# Changes to a minibinder against an Acetobacteraceae BLUF domain-containing protein

The target is a BLUF domain-containing protein from Acetobacteraceae.

Target sequence: MKSIEWTPKDGSDAGKCFVISRMSAFTADHWARHVVRALARAGANTPREALQSGIVGLSGQSMALFGHMSDEDCDKAFSGLLDCVKIRRDPHNQAIDPAPLIEADISDPNTLPALRAEAFRLNVDFFKAAIYQIYPLIAILRETQPEDAAPPAA

Starting binder: SEESRRRFLATGRELILDVAEETGIPPEIAEEIFEEVAKESEGLSPDILFLIMFFAAIALYAYANQ

Structure prediction before any mutation:
């Protein structure tokens, strides 16, 4: 399983040694399916005019979908990314395995988004593959726009 | 940092271009989508940037398979 060491260069966490790991296949599958379902829920809550732009408006569509993502769905996605992250509090002693993060390990508010982004970057190939696997759910997003926001099945 | 943001943007660009290649969408259209997302997401944190780029990649795939 591949991992990287990442050290912030700036801010109050500069010099700390974080260890960011690739997800297992099980974890990556679960994460990707959660995000696709979150996207479908966000699509159901997004005004139809914001979703009707075709390929030219895809940037605006993706922004609108993120904006309608619930706090709960976003928190779950971000917590899954942060679960890839551990810390070496004494990096000169490689006999010690990286430890789970605790609140005291992070003092700079910019560190959490950076760690999540590094975890995403490390796992993006898993997430890309999931797009191709879960196409039927993606197709629901296309069809929901022209039909209605309400579920048709009662 | 600025170096990290540049790497994150490169990753997002590659994701969108790979989906375009998979689906037969011209790469210049994929570049335009990426550039608009990057412009619209200025000032957003890099984790949100990646979610939005992932959403754009999903939407592109869905559009191409209509």
């Amino acid at each position: 399983m591949k991992s990287i060491e990442w050290t912030p260069k700036d801010g109050s966490d500069a010099g700390k040694c974080f260890v960011i790991s690739r997800m297992s296949a099980f974890t990556a599958d679960h994460w990707a399916r959660h995000v696709v379902r979150a996207l479908a829920r966000a699509g159901a809550n997004t005004p139809r005019e914001a979703l009707q732009s075709g390929i030219v408006g895809l940037s605006g569509q993706s922004m609108a979908l993120f904006g309608h993502m619930s706090d709960e769905d976003c928190d779950k996605a971000f917590s899954g990314l942060l679960d890839c992250v551990k810390i070496r509090r004494d990096p000169h002693n490689q006999a010690i395995d990286p430890a789970p993060l605790i609140e005291a390990d992070i003092s700079d508010p910019n560190t959490l988004p950076a760690l999540r982004a590094e975890a995403f970057r490390l796992n993006v190939d898993f997430f890309k593959a999931a797009i191709y696997q879960i196409y039927p759910l993606i197709a629901i997003l296309r069809e929901t726009q022209p039909e209605d926001a309400a579920p048709p099945a009662a | 940092s600025e170096e990290s943001r540049r790497r994150f943007l490169a990753t997002g660009r590659e994701l969108i271009l790979d989906v375009a290649e998979e689906t037969g969408i011209p790469p210049e259209i994929a570049e335009e989508i990426f550039e608009e997302v990057a412009k619209e997401s200025e000032g957003l944190s890099p984790d949100i940037l990646f979610l939005i780029m992932f959403f754009a990649a999903i939407a592109l795939y869905a559009y191409a398979n209509q």

Every structure and binding outcome here is a prediction, with no experimental measurement behind it.

## V19I/I33L

With V19I/I33L, computed binding goes up, and this mutant becomes the parent. In the binder's helix 1, Val19 only grazes target Ile131 and Tyr132, whereas Ile19 rests against Tyr132. In helix 2, Leu33 keeps the old isoleucine's contact with target Leu58 and adds Ile55 and Ser59.

Elsewhere, binder Glu40 gains a hydrogen bond to target Ser59, binder Ile25 and Leu60 leave target Ile55, and binder Asn65 loses a backbone hydrogen bond with target Tyr135. Better hydrophobic fit probably outweighs these losses, though we cannot credit either change alone.

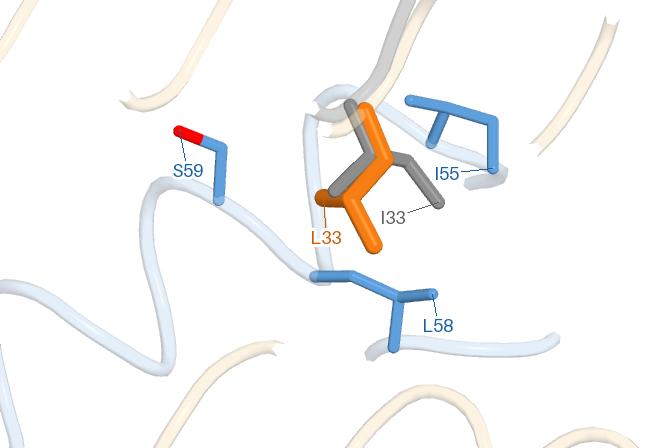
I33L beside target Ile55, Leu58 and Ser59, with the old side chain gray, the new one orange and target residues blue. The close-ups each come from a single predicted structure, whose polar contacts are dashed; the text counts only contacts that most of the models share.

## S4A

S4A is far inferior by the score. Ser4, in helix 1, has no consistent target partner. The alanine touches target Pro113, while binder Glu3 loses its salt bridge to target Lys9. That loss may contribute, but the contacts hardly explain so large a drop.

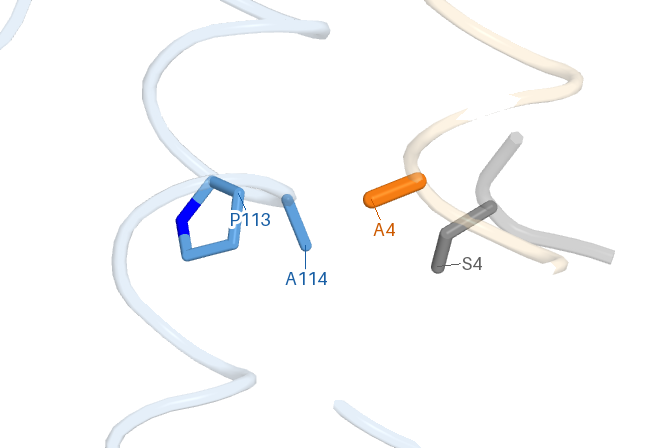
S4A near target Pro113 and Ala114, with the old binder laid onto the new pose.

## F55A/A59L

F55A/A59L leaves computed binding about level, so the parent stays. In helix 3, Ala55 retains the phenylalanine's contacts with target Leu39, Ser62 and Leu65 but no longer reaches Phe66 or Met69. Ala59 scarcely meets the target, whereas Leu59 lies against its Gln61, Ser62 and Leu65. The leucine may compensate for the missing ring, or the ring may matter less than its contacts suggest.

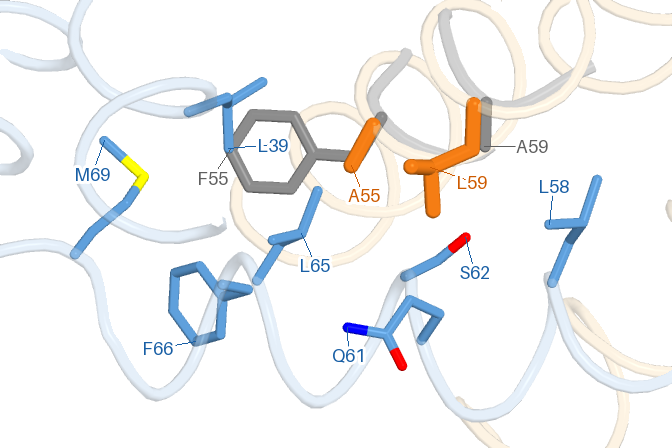
F55A/A59L among target Leu39, Leu58, Gln61, Ser62, Leu65, Phe66 and Met69.

## E40R

Computed binding goes down with E40R. At this helix 2 position, both glutamate and arginine hydrogen-bond to target Ser59 and touch Met63, so the direct contacts do not explain the cost of reversing the charge. Farther away, binder Ala56 loses a backbone hydrogen bond with target Ser62, and binder Ala62 leaves target Tyr135.

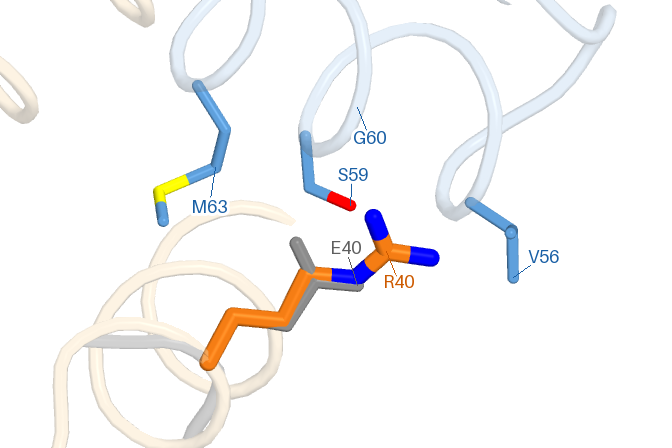
E40R with target Val56, Ser59, Gly60 and Met63.

## F54M

The F54M mutant is greatly inferior by the score. Phe54 projects from helix 3 into a hydrophobic pocket formed by target Trp31, Val35, Phe120, Phe127 and Ile131. Methionine keeps Phe120 and Phe127 and finds target Leu39, but gives up the rest. A thin, flexible chain probably fills this aromatic-lined space less well than a broad, rigid ring.

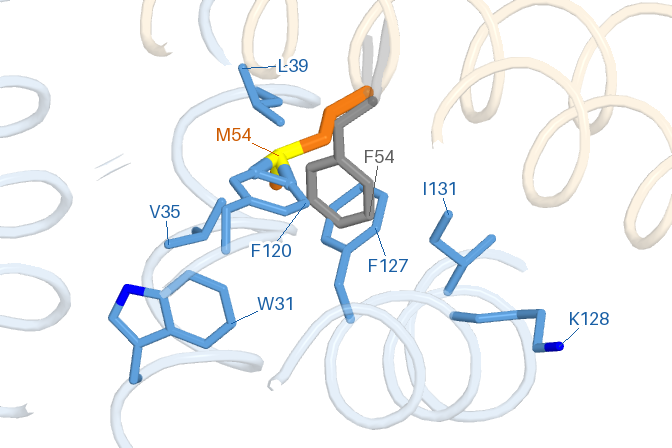
F54M amid target Trp31, Val35, Leu39, Phe120, Phe127, Lys128 and Ile131.

## A62Q

A62Q sends computed binding sharply down. Ala62, late in helix 3, sits against target Pro47 and Tyr135. The mutant cannot be placed reliably on the target, so we have no new contacts to read. A longer, polar side chain may fit poorly here, but that is conjecture.

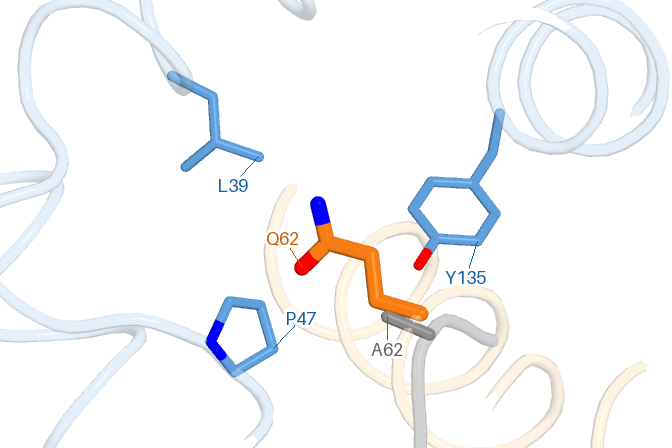
A62Q laid onto the parent's pose, near target Leu39, Pro47 and Tyr135.

## V37S

By the score, V37S is far inferior to the parent. Val37 in helix 2 leans on target Ser59, which the new serine only brushes. Trading a branched hydrocarbon for a small polar group likely removes useful packing. Binder Glu3 also loses its salt bridge with target Lys9.

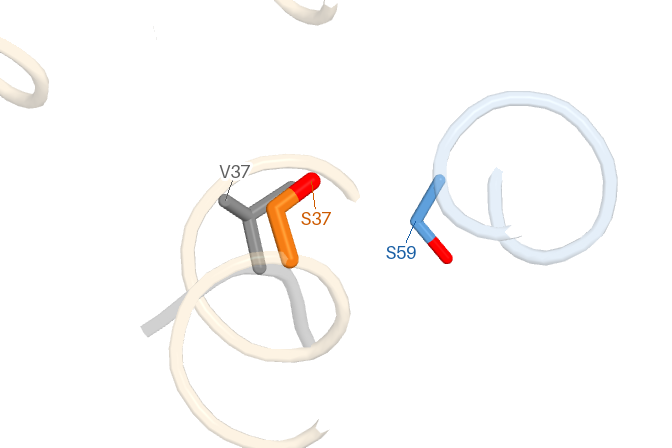
V37S opposite target Ser59.

## Q66Y

With Q66Y, computed binding goes down. The binder's terminal glutamine touches target Leu51, while the tyrosine lies against target Arg48 instead. Aromatic rings often pair well with arginine, so this exchange offers no clear reason for the decline.

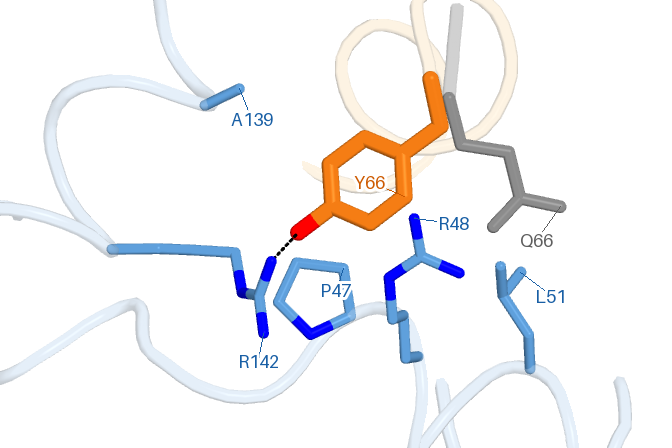
Q66Y with target Pro47, Arg48, Leu51, Ala139 and Arg142.

## P46A

P46A is inferior by the score. Pro46 begins helix 3 and nestles against target Pro113 and Ala117, whereas alanine makes only a glancing contact with Ala117. The proline ring probably supplies both packing surface and a constrained start to the helix.

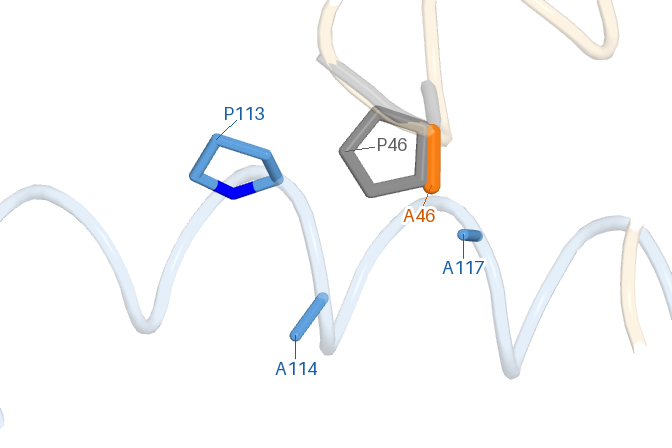
P46A beside target Pro113, Ala114 and Ala117.

## E40R/A62Q

Computed binding goes down steeply for E40R/A62Q. Binder Arg40 preserves the hydrogen bond to target Ser59 and the contact with Met63. Binder Gln62 touches target Tyr135 but lacks alanine's contact with Pro47. Each change is unfavorable alone, and the single mutants suggest that glutamine carries the larger cost.

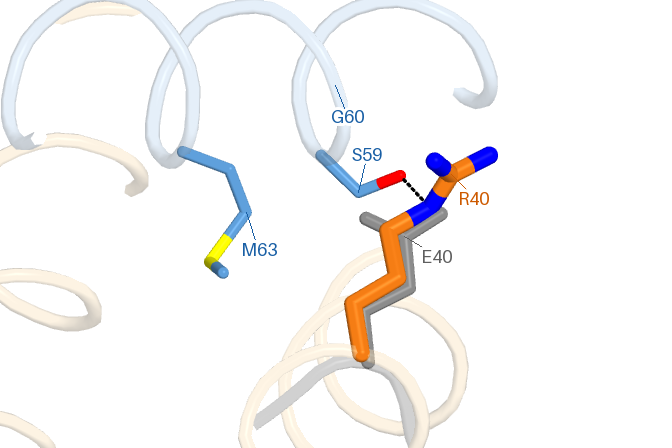
E40R in the double mutant, with target Ser59, Gly60 and Met63.

## F8A

F8A is roughly even with the parent by the score and is not kept. Phe8 in helix 1 covers target Ala117, Glu118 and Arg121, while alanine makes no lasting contact. Binder Ser4 picks up target Ala114. Despite its size, this ring apparently adds little to predicted binding.

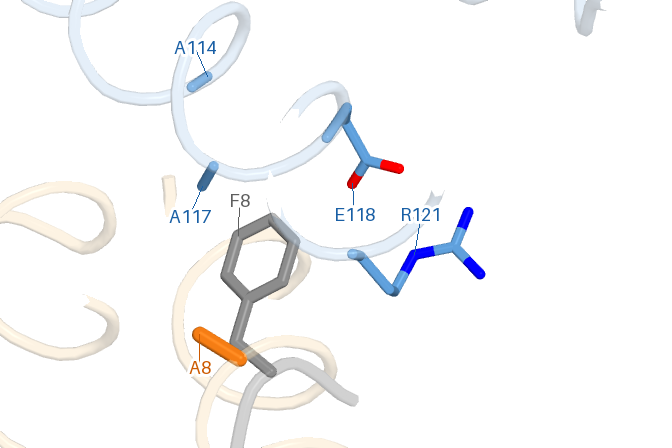
F8A near target Ala114, Ala117, Glu118 and Arg121.

## L51Y

L51Y takes computed binding a long way down. Leu51 in helix 3 fits against target Phe66, Met69 and Phe78. Tyrosine loses Met69, reaches target Trp31, Ala77, Leu81 and Phe120, and hydrogen-bonds to the Ala77 backbone. More contacts need not mean a better fit: the ring may crowd this hydrophobic site, and the bond may not repay the cost of burying a hydroxyl.

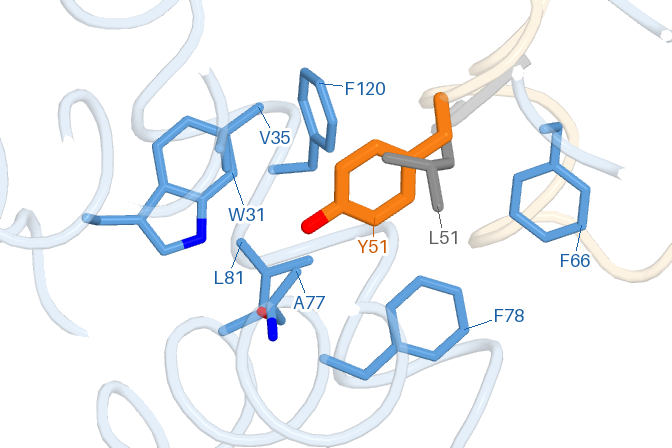
L51Y among target Trp31, Val35, Phe66, Ala77, Phe78, Leu81 and Phe120.

## F50M

F50M is superior by the score and becomes the parent, retaining V19I/I33L. Phe50 in helix 3 contacts target Ala117, Phe120 and Arg121, and methionine keeps all but Arg121. Binder Gln66 gains contact with target Arg142, while binder Ala56 loses its backbone hydrogen bond with target Ser62. A flexible hydrophobic chain may settle more easily here, though the contacts alone do not explain the gain.

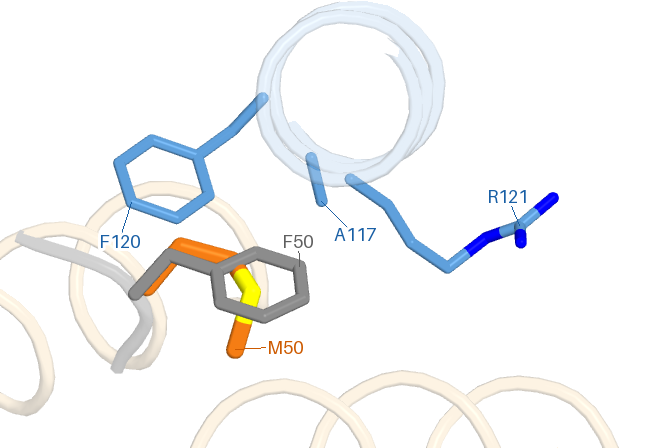
F50M against target Ala117, Phe120 and Arg121.

## A59L

Computed binding is essentially unchanged by A59L, which is not carried forward. Ala59 only skims target Leu58 and Gln61, while leucine engages both, along with Ser62 and Leu65. There seems to be room for a larger side chain but little reward for filling it.

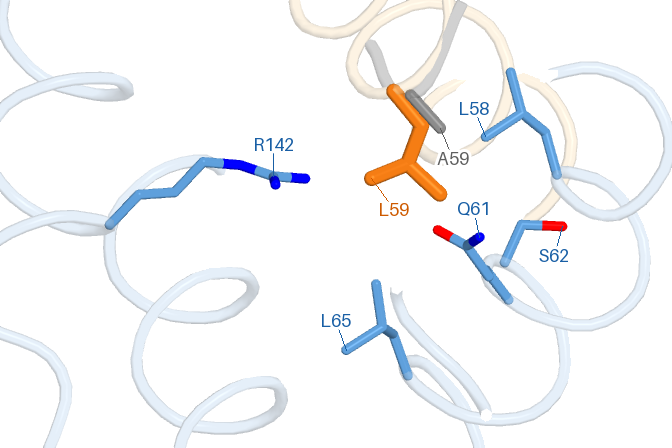
A59L with target Leu58, Gln61, Ser62, Leu65 and Arg142.

## E40R/F55A

E40R/F55A about matches the parent by the score, and the parent stands. Binder Arg40 keeps target Met63 and adds a hydrogen bond to Ser59 that this parent lacks. Binder Ala55 again gives up target Phe66 and Met69. With no Leu59 to compensate, the ring looks dispensable, although F55A is never tested alone. The earlier penalty for E40R seems to depend on context.

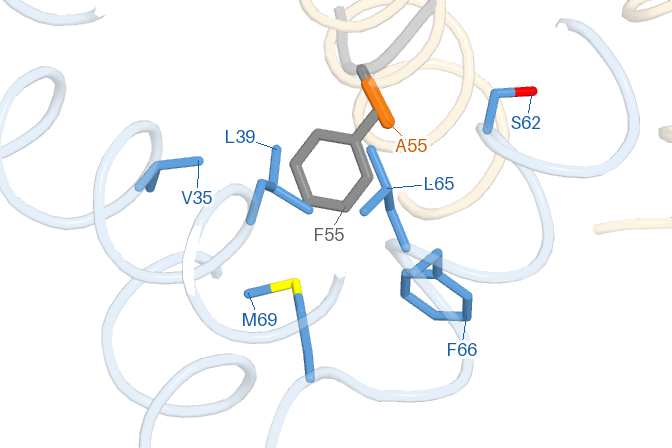
F55A in the double mutant, with target Val35, Leu39, Ser62, Leu65, Phe66 and Met69.

## F54V/A62G

For F54V/A62G, computed binding goes far down. Binder Val54 loses target Trp31, Val35 and Ile131 while gaining Leu39, much as methionine does. Binder Gly62 hardly reaches target Tyr135, which alanine touches, and glycine tends to loosen helices. An underfilled pocket and a less stable helix are both plausible, and this mutant cannot separate them.

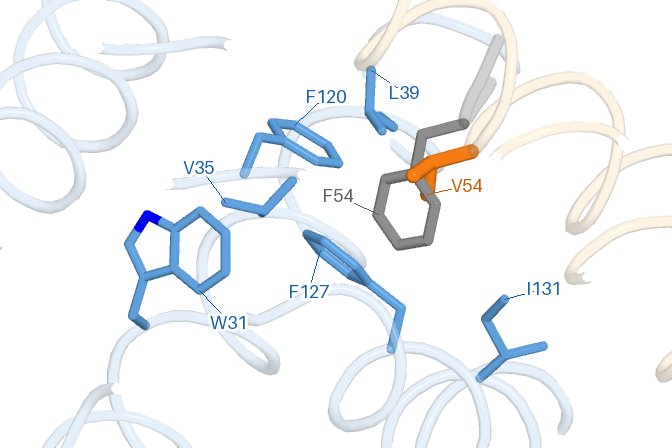
F54V amid target Trp31, Val35, Leu39, Phe120, Phe127 and Ile131.

## E40R/F54M

E40R/F54M is much inferior by the score. Binder Arg40 touches target Met63, as glutamate does. Binder Met54 gains target Leu39 but loses Trp31 and Ile131. The binder also shifts on the target, its Ile19 leaving target Ile131 and its Pro46 leaving target Ala117. Since F54M alone is very costly in the earlier parent, the missing ring is the likelier cause.

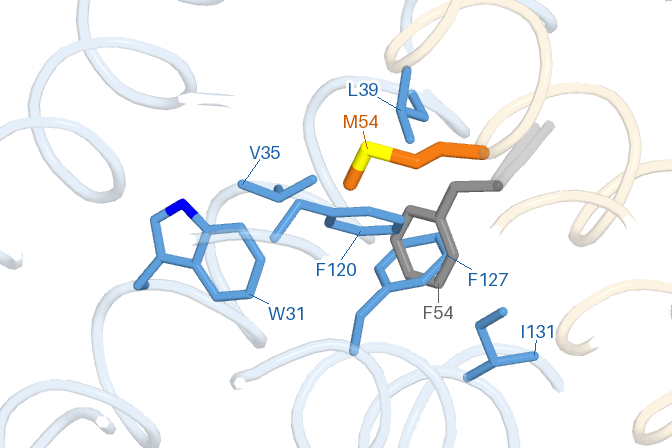
F54M in the double mutant, with target Trp31, Val35, Leu39, Phe120, Phe127 and Ile131.

## V19I/I33L/F50M and what the target wants

The best design carries V19I/I33L/F50M. It is far superior to the start by the score, and its interface is predicted with confidence.

Final binder: SEESRRRFLATGRELILDIAEETGIPPEIAEELFEEVAKESEGLSPDILMLIMFFAAIALYAYANQ

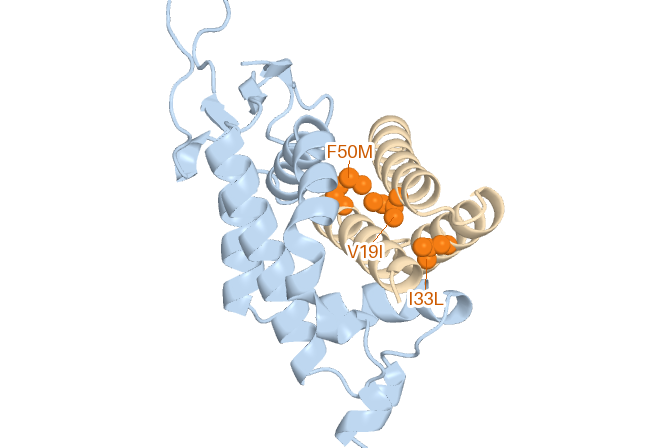
The final complex, with the target pale blue, the binder pale orange and the side chains changed by V19I/I33L/F50M as orange spheres.

The predictions favor a hydrophobic face on binder helix 3, with each side chain sized to its site: an aromatic Phe54 in the pocket around target Trp31 and Phe127, an aliphatic Leu51 against target Phe66, Met69 and Phe78, and a flexible Met50 over target Ala117 and Phe120. They also favor Pro46 at the start of that helix and a small Ala62 beside target Tyr135.

On the other binder helices, they favor Ile19 and Leu33 as a pair, Val37 against target Ser59, and keeping Ser4. Binder Arg7, Asp18 and Asp47 form modelled salt bridges with target Glu118, Lys128 and Arg116, respectively, though no mutant tests them. Binder positions 8, 59 and probably 55 are tolerant.

The predictions disfavor losing the ring at binder position 54, tyrosine at 51 or 66, glutamine at 62, serine at 37 and alanine at 4 or 46, and they show no benefit from arginine at 40. On this target, computed binding appears to reward fit more than added contacts.